Side-chain replacements in an antibody Fv against a MafI family immunity protein

The target, a Streptomyces MafI family immunity protein or one domain of it: MTVDREALQASWNQTRGHLEAARAHLAGLPDIDLSATLEVLAHDELELAFDCLAELGDDLDLPLSFWKYLDRAAREMRLYSDALHKPHLTAADLCLRHIAAASEQE

The starting Fv, numbered sequentially along each chain: VH: QVQLVQSGAEVKKPGSSVKVSCEASGVTSNDAMASWVRQAPGQGLEWMGGINLYYGAINYAQKFQGRVTITADGLTSTVYMELSRLRSEDTAVYFCARYDFDDVDDDSLSFIWGQGTMVTVSA VL: DIQMTQSPSSLSASVGDRVTITCRASQSIFNALNWYQQKPGKAPSLLIFSASLLASGVPSRFSGSGSGTDFTLTISSLQPEDFATYYCQQTLSGKWTFGQGTKVEIK

Structure prediction before any mutation:
């Protein structure tokens, strides 16, 4: 089956855009090392970038928009619905828990 | 929709200070970053510093460290930049810019600039 | 602070030309680079973020490429409204720097 390269590229650009928006929340914060996240983003390792961001963000008091950007990326990459994504389960669980916690607050 | 409105033009003497304000009009949110960028006549853009409004984290360009102070008032959604010990080479247009992380479900990121504030430093 | 060097400082081109502007960082900034357009008497506007991602509403004739230290902004077919000055800006940390700018004149 021939994959539509333009549609695939557009999907990856959208996902990278969401991950980059999440990363932007961390810019300029003290004592945060973004080099691993930046490296994987530069090589289009988007699932690893999601993992890095979720784990970094779990230790921070970030606004809901950070987690919503990660949620968009996770949905686009199907990180919630497939048992084959077991390596991302921890990061996906973190993201969902932060989304759920925000819904319980006003 | 969200607009940044800056305070008016100022004429200052060397050695004095100037404080420029930048008010975000409309519904306000702390989920944003703000920056100050200046442009001397006929020259390029020069980043002075910025603030993460959610955390209150502030960063300054090395060139302005010790002379610039950025503050924010969450109640009025206003960001301030104060530049001290002014010199004639500080004559420039001073811009504020705001990067909003507003409602992600709207699929838009907003990077908005104020109209600029002319600061003239002359003896 | 990270130094950003743009080339050329200015250029003249005709409508329809392909225009290329380069930006070099003094150290690796990965993909943390934005491009801005500024028209005379106006505030800058964002064109490209994260080296290659188009900002909302930006025409597809604009594209960005590069990573690490060397970056390129390309206008595939120059239009009359593209007369402006273009700036690159690194966003690696909370300390940003701009390139000195490239003025594009339509001839």
């Amino acid at each position: 089956m021939t994959v539509d390269r333009e549609a695939l590229q557009a999907s990856w650009n959208q996902t990278r855009g969401h991950l980059e928006a999440a990363r932007a929340h961390l810019a300029g914060l003290p004592d945060i090392d973004l080099s691993a996240t930046l490296e994987v983003l530069a090589h289009d390792e988007l699932e690893l970038a999601f993992d890095c961001l979720a784990e970094l963000g779990d230790d921070l008091d970030l606004p809901l928009s950070f987690w919503k950007y990660l949620d968009r990326a996770a949905r686009e990459m199907r990180l919630y619905s497939d048992a084959l994504h077991k390596p991302h389960l921890t990061a996906a669980d973190l993201c969902l828990r932060h989304i759920a916690a925000a819904s319980e607050q006003e | 929709q969200v607009q940044l409105v800056q305070s008016g033009a100022e004429v200052k003497k060397p050695g004095s200070s100037v404080k420029v304000s930048c008010e975000a009009s409309g519904v306000t949110s702390n989920d944003a970053m703000a920056s100050w960028v200046r442009q001397a006549p006929g020259q390029g853009l020069e980043w002075m510093g910025g603030i993460n409004l959610y955390y209150g984290a502030i960063n300054y360009a090395q060139k302005f460290q010790g002379r610039v102070t950025i503050t924010a008032d969450g109640l009025t959604s206003t960001v301030y930049m104060e530049l001290s010990r002014l010199r004639s080479e500080d004559t420039a247009v001073y811009f504020c810019a705001r990067y909003d992380f507003d409602d992600v479900d709207d699929d838009s990121l907003s990077f908005i600039w104020g109209q600029g504030t002319m600061v003239t430093v002359s003896a | 602070d990270i130094q950003m060097t743009q080339s050329p400082s200015s250029l003249s081109a005709s409508v329809g030309d392909r225009v290329t502007i380069t930006c070099r960082a003094s150290q690796s900034i990965f993909n943390a680079l934005n491009w801005y357009q500024q028209k005379p008497g106006k505030a800058p506007s964002l064109l490209i973020f994260s080296a290659s991602l188009l900002a909302s509403g930006v025409p597809s004739r604009f594209s960005g490429s590069g990573s690490g230290t060397d970056f390129t902004l390309t206008i595939s077919s120059l239009q009359p409204e593209d007369f402006a000055t273009y700036y690159c800006q690194q966003t690696l940390s909370g300390k940003w720097t701009f390139g000195q700018g490239t003025k594009v004149e339509i001839k």

The site is mostly helical, spanning target N13 to H25, S35 to A42 and S65 to R72, with loops at A27 to L29 and D61 to P63. All structures and binding effects here are predicted, not measured. Each variant is compared with the baseline, the best design so far.

1. Q: Does the variant with heavy-chain F101H and D102M and light-chain S50N retain less predicted affinity than the baseline? A: Yes, far less. In the baseline, heavy-chain F101 lies against target A24 and H25, light-chain S50 meets target E20, and heavy-chain D102 has no consistent partner. The variant cannot be placed reliably on the target, so contacts cannot identify the cause.

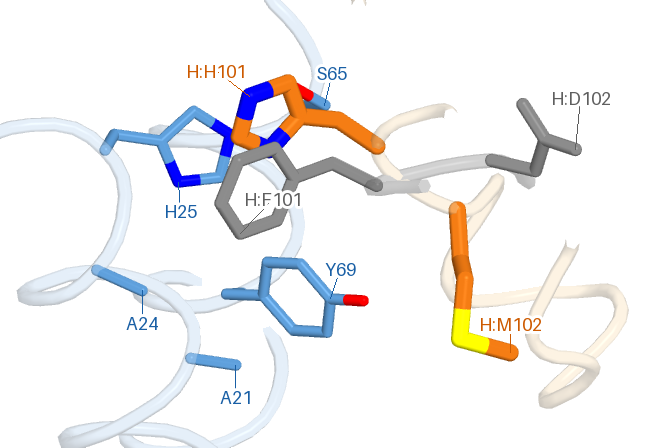
Heavy-chain F101H and D102M near target A24, H25 and Y69, with old side chains gray, new ones orange and target residues blue. Dashes in these pictures mark polar contacts in a single prediction; the description keeps to bonds found in a majority of the models.

2. Q: Is heavy-chain V104A tolerated without loss of predicted affinity? A: Yes, it even improves, making this the baseline. In CDR-H3, valine rests on target S65, K68 and Y69 and hydrogen-bonds to R72 through its backbone. Alanine keeps no lasting contact, but the heavy-chain D102 backbone gains a hydrogen bond to target Y69. The loop may settle differently in this background.

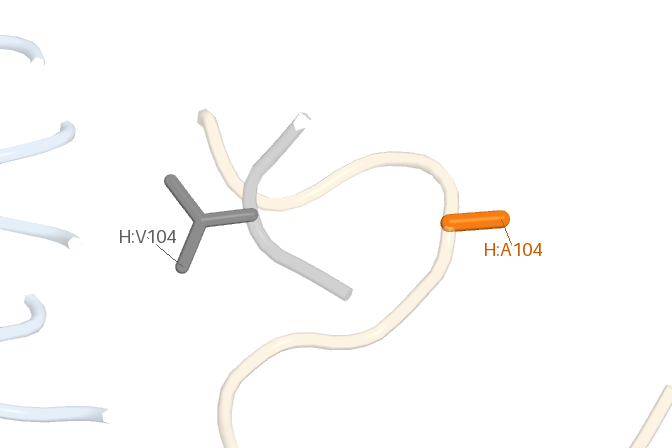
Heavy-chain V104A, with the old binder overlaid on the new pose and no target residue close enough to draw.

3. Q: Does light-chain N31S make a weaker predicted binder? A: No, a stronger one, and it is carried forward. Both residues sit against target A42 from CDR-L1. The smaller serine may fit more easily, but the contacts do not explain the gain.

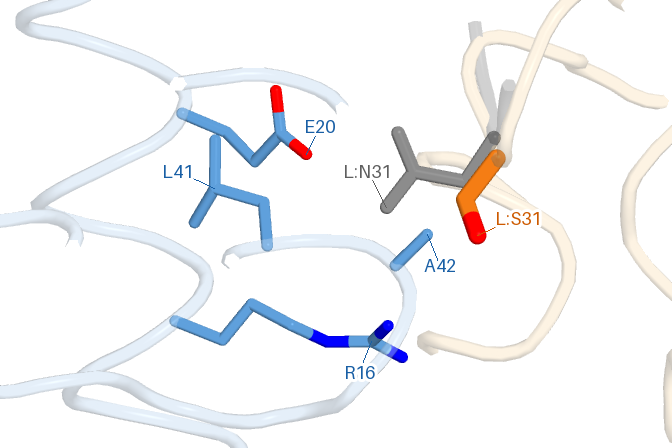
Light-chain N31S with target R16, E20, L41 and A42.

4. Q: What happens to predicted binding with heavy-chain L109F? A: It decreases. Leucine in CDR-H3 covers target E20, A21 and A24, while phenylalanine only grazes A21. Heavy-chain F101 also loses target Y69, and heavy-chain D107 loses target H18, suggesting that the ring unsettles the loop in this baseline.

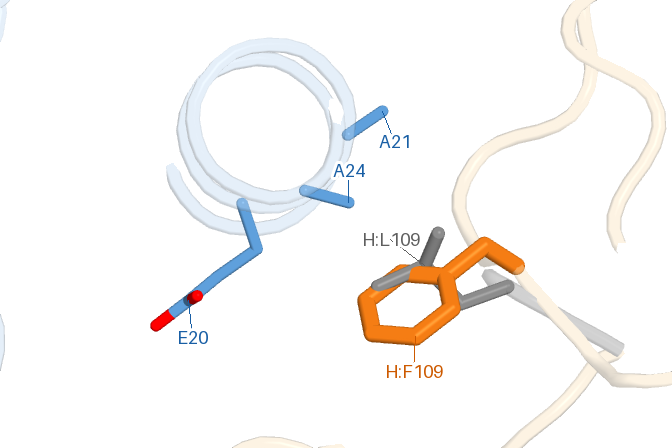
Heavy-chain L109F with target E20, A21 and A24.

5. Q: Does the heavy-chain D106Y variant retain less predicted affinity? A: Yes, it retains less. The aspartate's backbone hydrogen-bonds to target Y69, which tyrosine scarcely reaches. Heavy-chain F101 and D107 again lose target Y69 and H18, respectively. Since tyrosine has the same backbone groups, a shift in CDR-H3 is a plausible cause.

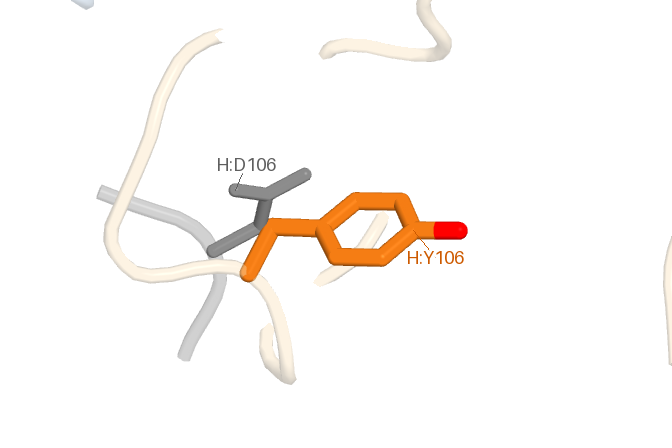
Heavy-chain D106Y, with no target residue close enough to draw.

6. Q: Are heavy-chain M33I and Y55F and light-chain L92A tolerated together? A: Yes, predicted affinity improves, and all three join the baseline. Heavy-chain F55 gives up tyrosine's hydrogen bond to the target D61 backbone but lies against L29, D61 and L62, a leucine-rich patch suited to a nonpolar ring. Heavy-chain position 33 only brushes target A24 either way, and light-chain A92 largely withdraws from target L38.

Elsewhere, heavy-chain N52 gains a hydrogen bond to the target H25 backbone, the light-chain T91 backbone gains one to target R23, and light-chain F30 reaches target S35. No single replacement can take the credit.

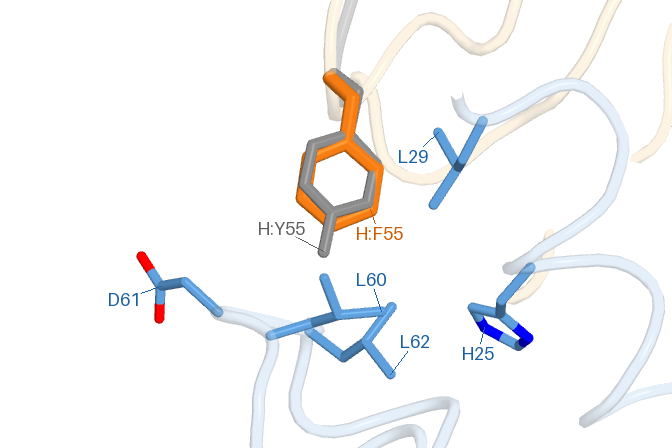
Heavy-chain Y55F with target L29, D61 and L62.

7. Q: Does light-chain A32P weaken predicted binding? A: Yes, it does. Proline presses against target R23 and L38, which alanine hardly meets. However, light-chain F30, S50 and W96 lose packing against target S35, E20 and A27, respectively. Proline's rigid backbone may reshape CDR-L1, costing more than the local gain.

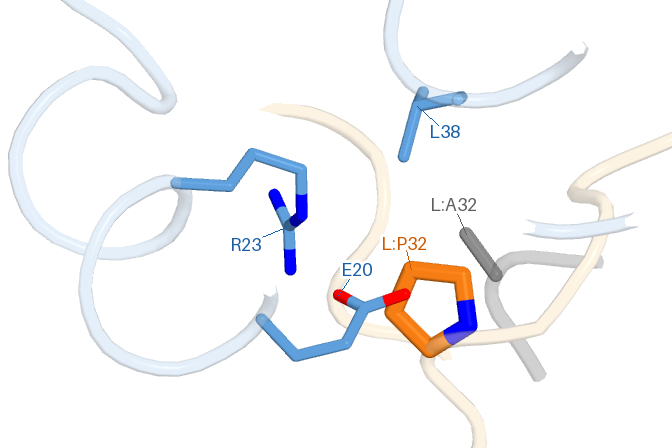
Light-chain A32P with target E20, R23 and L38.

8. Q: How does predicted binding respond to heavy-chain F101L? A: It stays about level, so phenylalanine remains. Leucine covers the same target A24 and H25, suggesting that nonpolar bulk suffices without a ring. New contacts elsewhere, including a salt bridge from heavy-chain D107 to target R72, bring no net benefit.

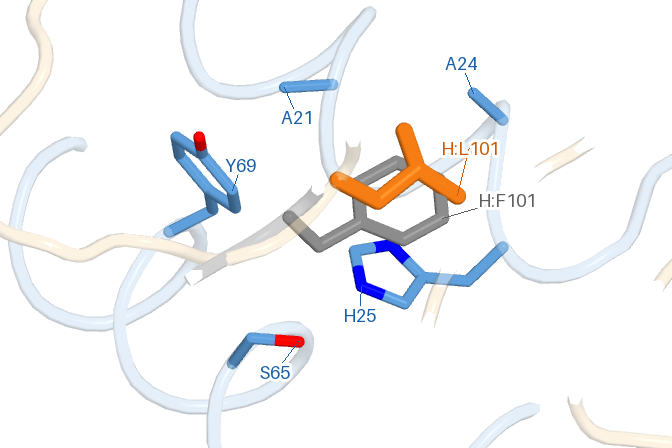
Heavy-chain F101L with target A24, H25 and Y69.

9. Q: Does the variant with heavy-chain F101E and D103M and light-chain S50E retain less predicted affinity? A: Yes, less. Heavy-chain E101 leaves target A24 for S65 while keeping H25, and heavy-chain position 103 remains marginal at target Y69. In CDR-L2, light-chain S50 hydrogen-bonds to target R16 and E20. Glutamate keeps only its backbone bond to R16 and brings negative charge close to E20. Repulsion and poorer nonpolar packing may both contribute.

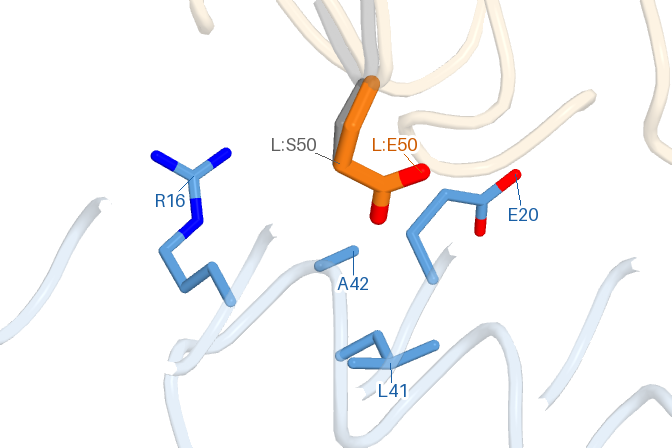
Light-chain S50E with target R16 and E20.

10. Q: Are heavy-chain N59E and D106T and light-chain S50K tolerated without loss of predicted affinity? A: No, the loss is large. Heavy-chain E59 touches target G28 but lacks asparagine's hydrogen bond to its backbone. Heavy-chain position 106 trades a faint contact with target Y69 for one with R72. Light-chain K50 abandons target R16 and E20 for G17, forming no salt bridge. Heavy-chain D105 gains one with target K68, but light-chain F30 loses target S35 and L38. The pose seems to shift, with no one cause isolated.

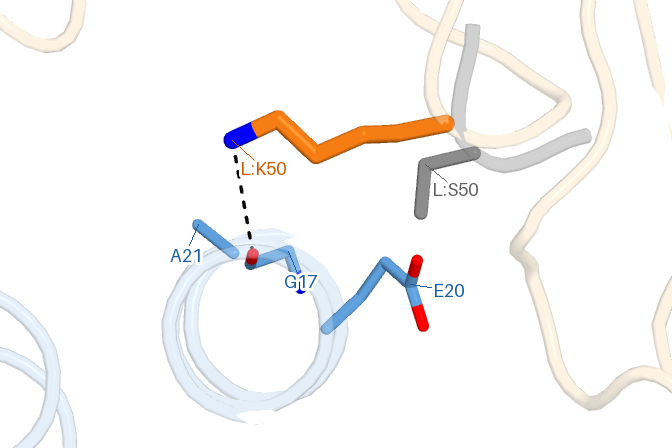
Light-chain S50K with target G17, E20 and A21, the old binder overlaid on the new pose.

11. Q: Does heavy-chain L109F make the current baseline a weaker predicted binder? A: No, it is about unchanged, and leucine stays. Both side chains now rest on target E20 and A21. The contrast with variant 4 suggests that room for the ring depends on the surrounding design.

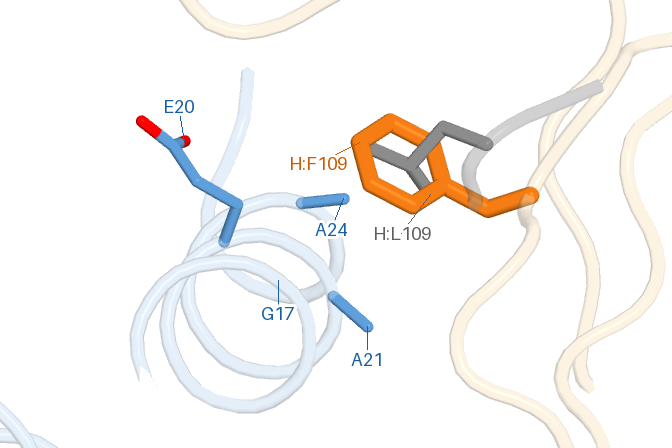
Heavy-chain L109F with target E20, A21 and A24.

12. Q: What happens to predicted binding with heavy-chain Y54N and D106E and light-chain T91Q? A: It holds roughly steady, and the baseline stands. Heavy-chain N54 keeps target P63 but loses L62 and the hydrogen bond to the D61 backbone. Light-chain Q91 loses threonine's hydrogen bonds to target R23. Heavy-chain position 106, previously marginal, gains a backbone bond to target R72 as heavy-chain A104 loses its own. Gains may offset losses.

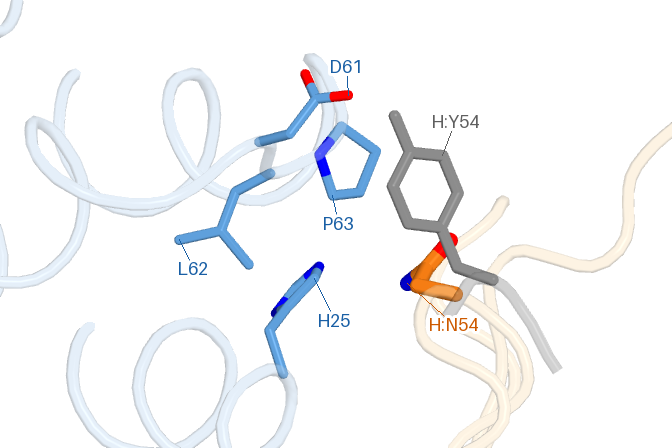
Heavy-chain Y54N with target D61, L62 and P63.

13. Q: Does the heavy-chain A104V variant retain less predicted affinity? A: No, about the same, so alanine stays. Valine recovers its packing on target S65, K68 and Y69 but lacks the backbone bond to R72 that alanine now makes. Alanine's earlier advantage appears to depend on context.

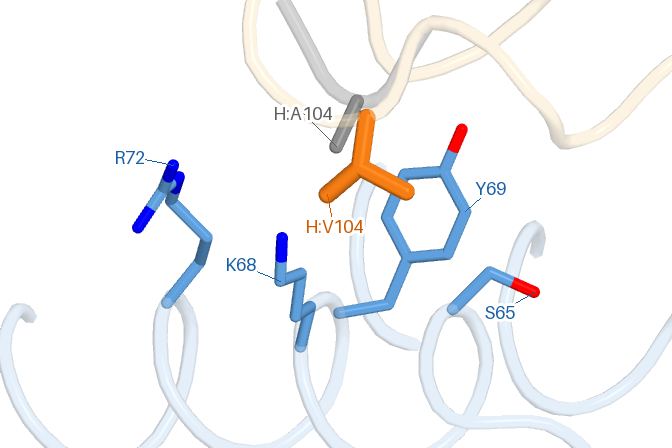
Heavy-chain A104V with target S65, K68, Y69 and R72.

14. Q: Is heavy-chain D103N tolerated? A: Yes, with predicted affinity about unchanged, and it is not adopted. Aspartate only skims target Y69, whereas asparagine's backbone hydrogen-bonds to it. Light-chain S31 also takes over from S52 in bonding to target R16. The charge at heavy-chain position 103 seems dispensable.

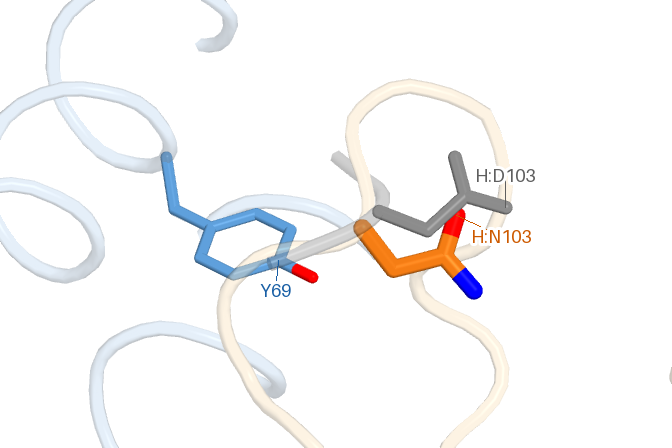
Heavy-chain D103N with target Y69.

15. Q: Do heavy-chain Y54F and light-chain F30V and T91F make a weaker predicted binder? A: Yes, weaker. Heavy-chain F54 keeps target L62 and P63 but lacks the bond to the D61 backbone. Light-chain position 30 moves from target S35, L38 and E39 to L41 and A42. Light-chain F91 exchanges hydrogen bonds to target R23 for packing on E20 and A24, and light-chain S50 loses its bond to E20. Variant 12 tolerates losing the D61 and R23 bonds, so the smaller V30 or bulkier F91 is a likelier, though unproven, cause.

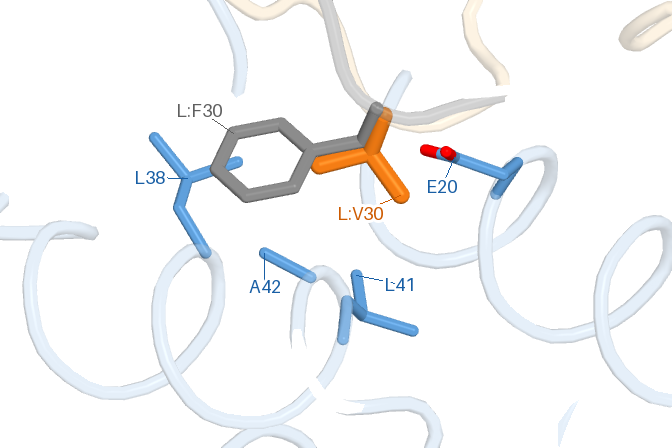
Light-chain F30V with target L38, L41 and A42, the old binder overlaid on the new pose.

The best design is variant 6, carrying heavy-chain M33I, Y55F and V104A and light-chain N31S and L92A. It has a confidently modelled interface and is predicted to bind far better than the start.

Its sequences are: VH: QVQLVQSGAEVKKPGSSVKVSCEASGVTSNDAIASWVRQAPGQGLEWMGGINLYFGAINYAQKFQGRVTITADGLTSTVYMELSRLRSEDTAVYFCARYDFDDADDDSLSFIWGQGTMVTVSA VL: DIQMTQSPSSLSASVGDRVTITCRASQSIFSALNWYQQKPGKAPSLLIFSASLLASGVPSRFSGSGSGTDFTLTISSLQPEDFATYYCQQTASGKWTFGQGTKVEIK

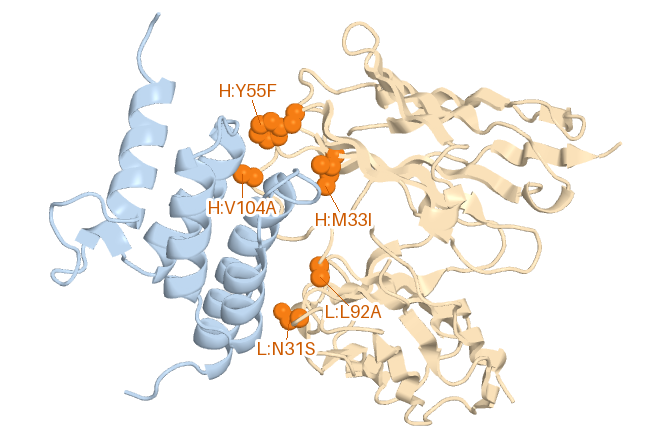
The final complex, with the target pale blue, the binder pale orange and side chains that differ from the start as orange spheres.

For this target, the predictions favor nonpolar side chains at heavy-chain 101 (phenylalanine or leucine, on target A24 and H25) and 109 (leucine, on target E20 and A21). They favor serine at light-chain 31 beside target A42 and, depending on context, alanine at heavy-chain 104.

Other preferences are less certain because they come from combined replacements. Aromatic rings suit heavy-chain 55, on target L29 and L62, and light-chain 30, on target L38. Small hydrogen-bonding side chains suit light-chain 50, at target R16 and E20, and heavy-chain 59, at target G28.

The predictions argue against proline at light-chain 32, tyrosine at heavy-chain 106 and, more tentatively, polar residues at heavy-chain 101 or either charge at light-chain 50.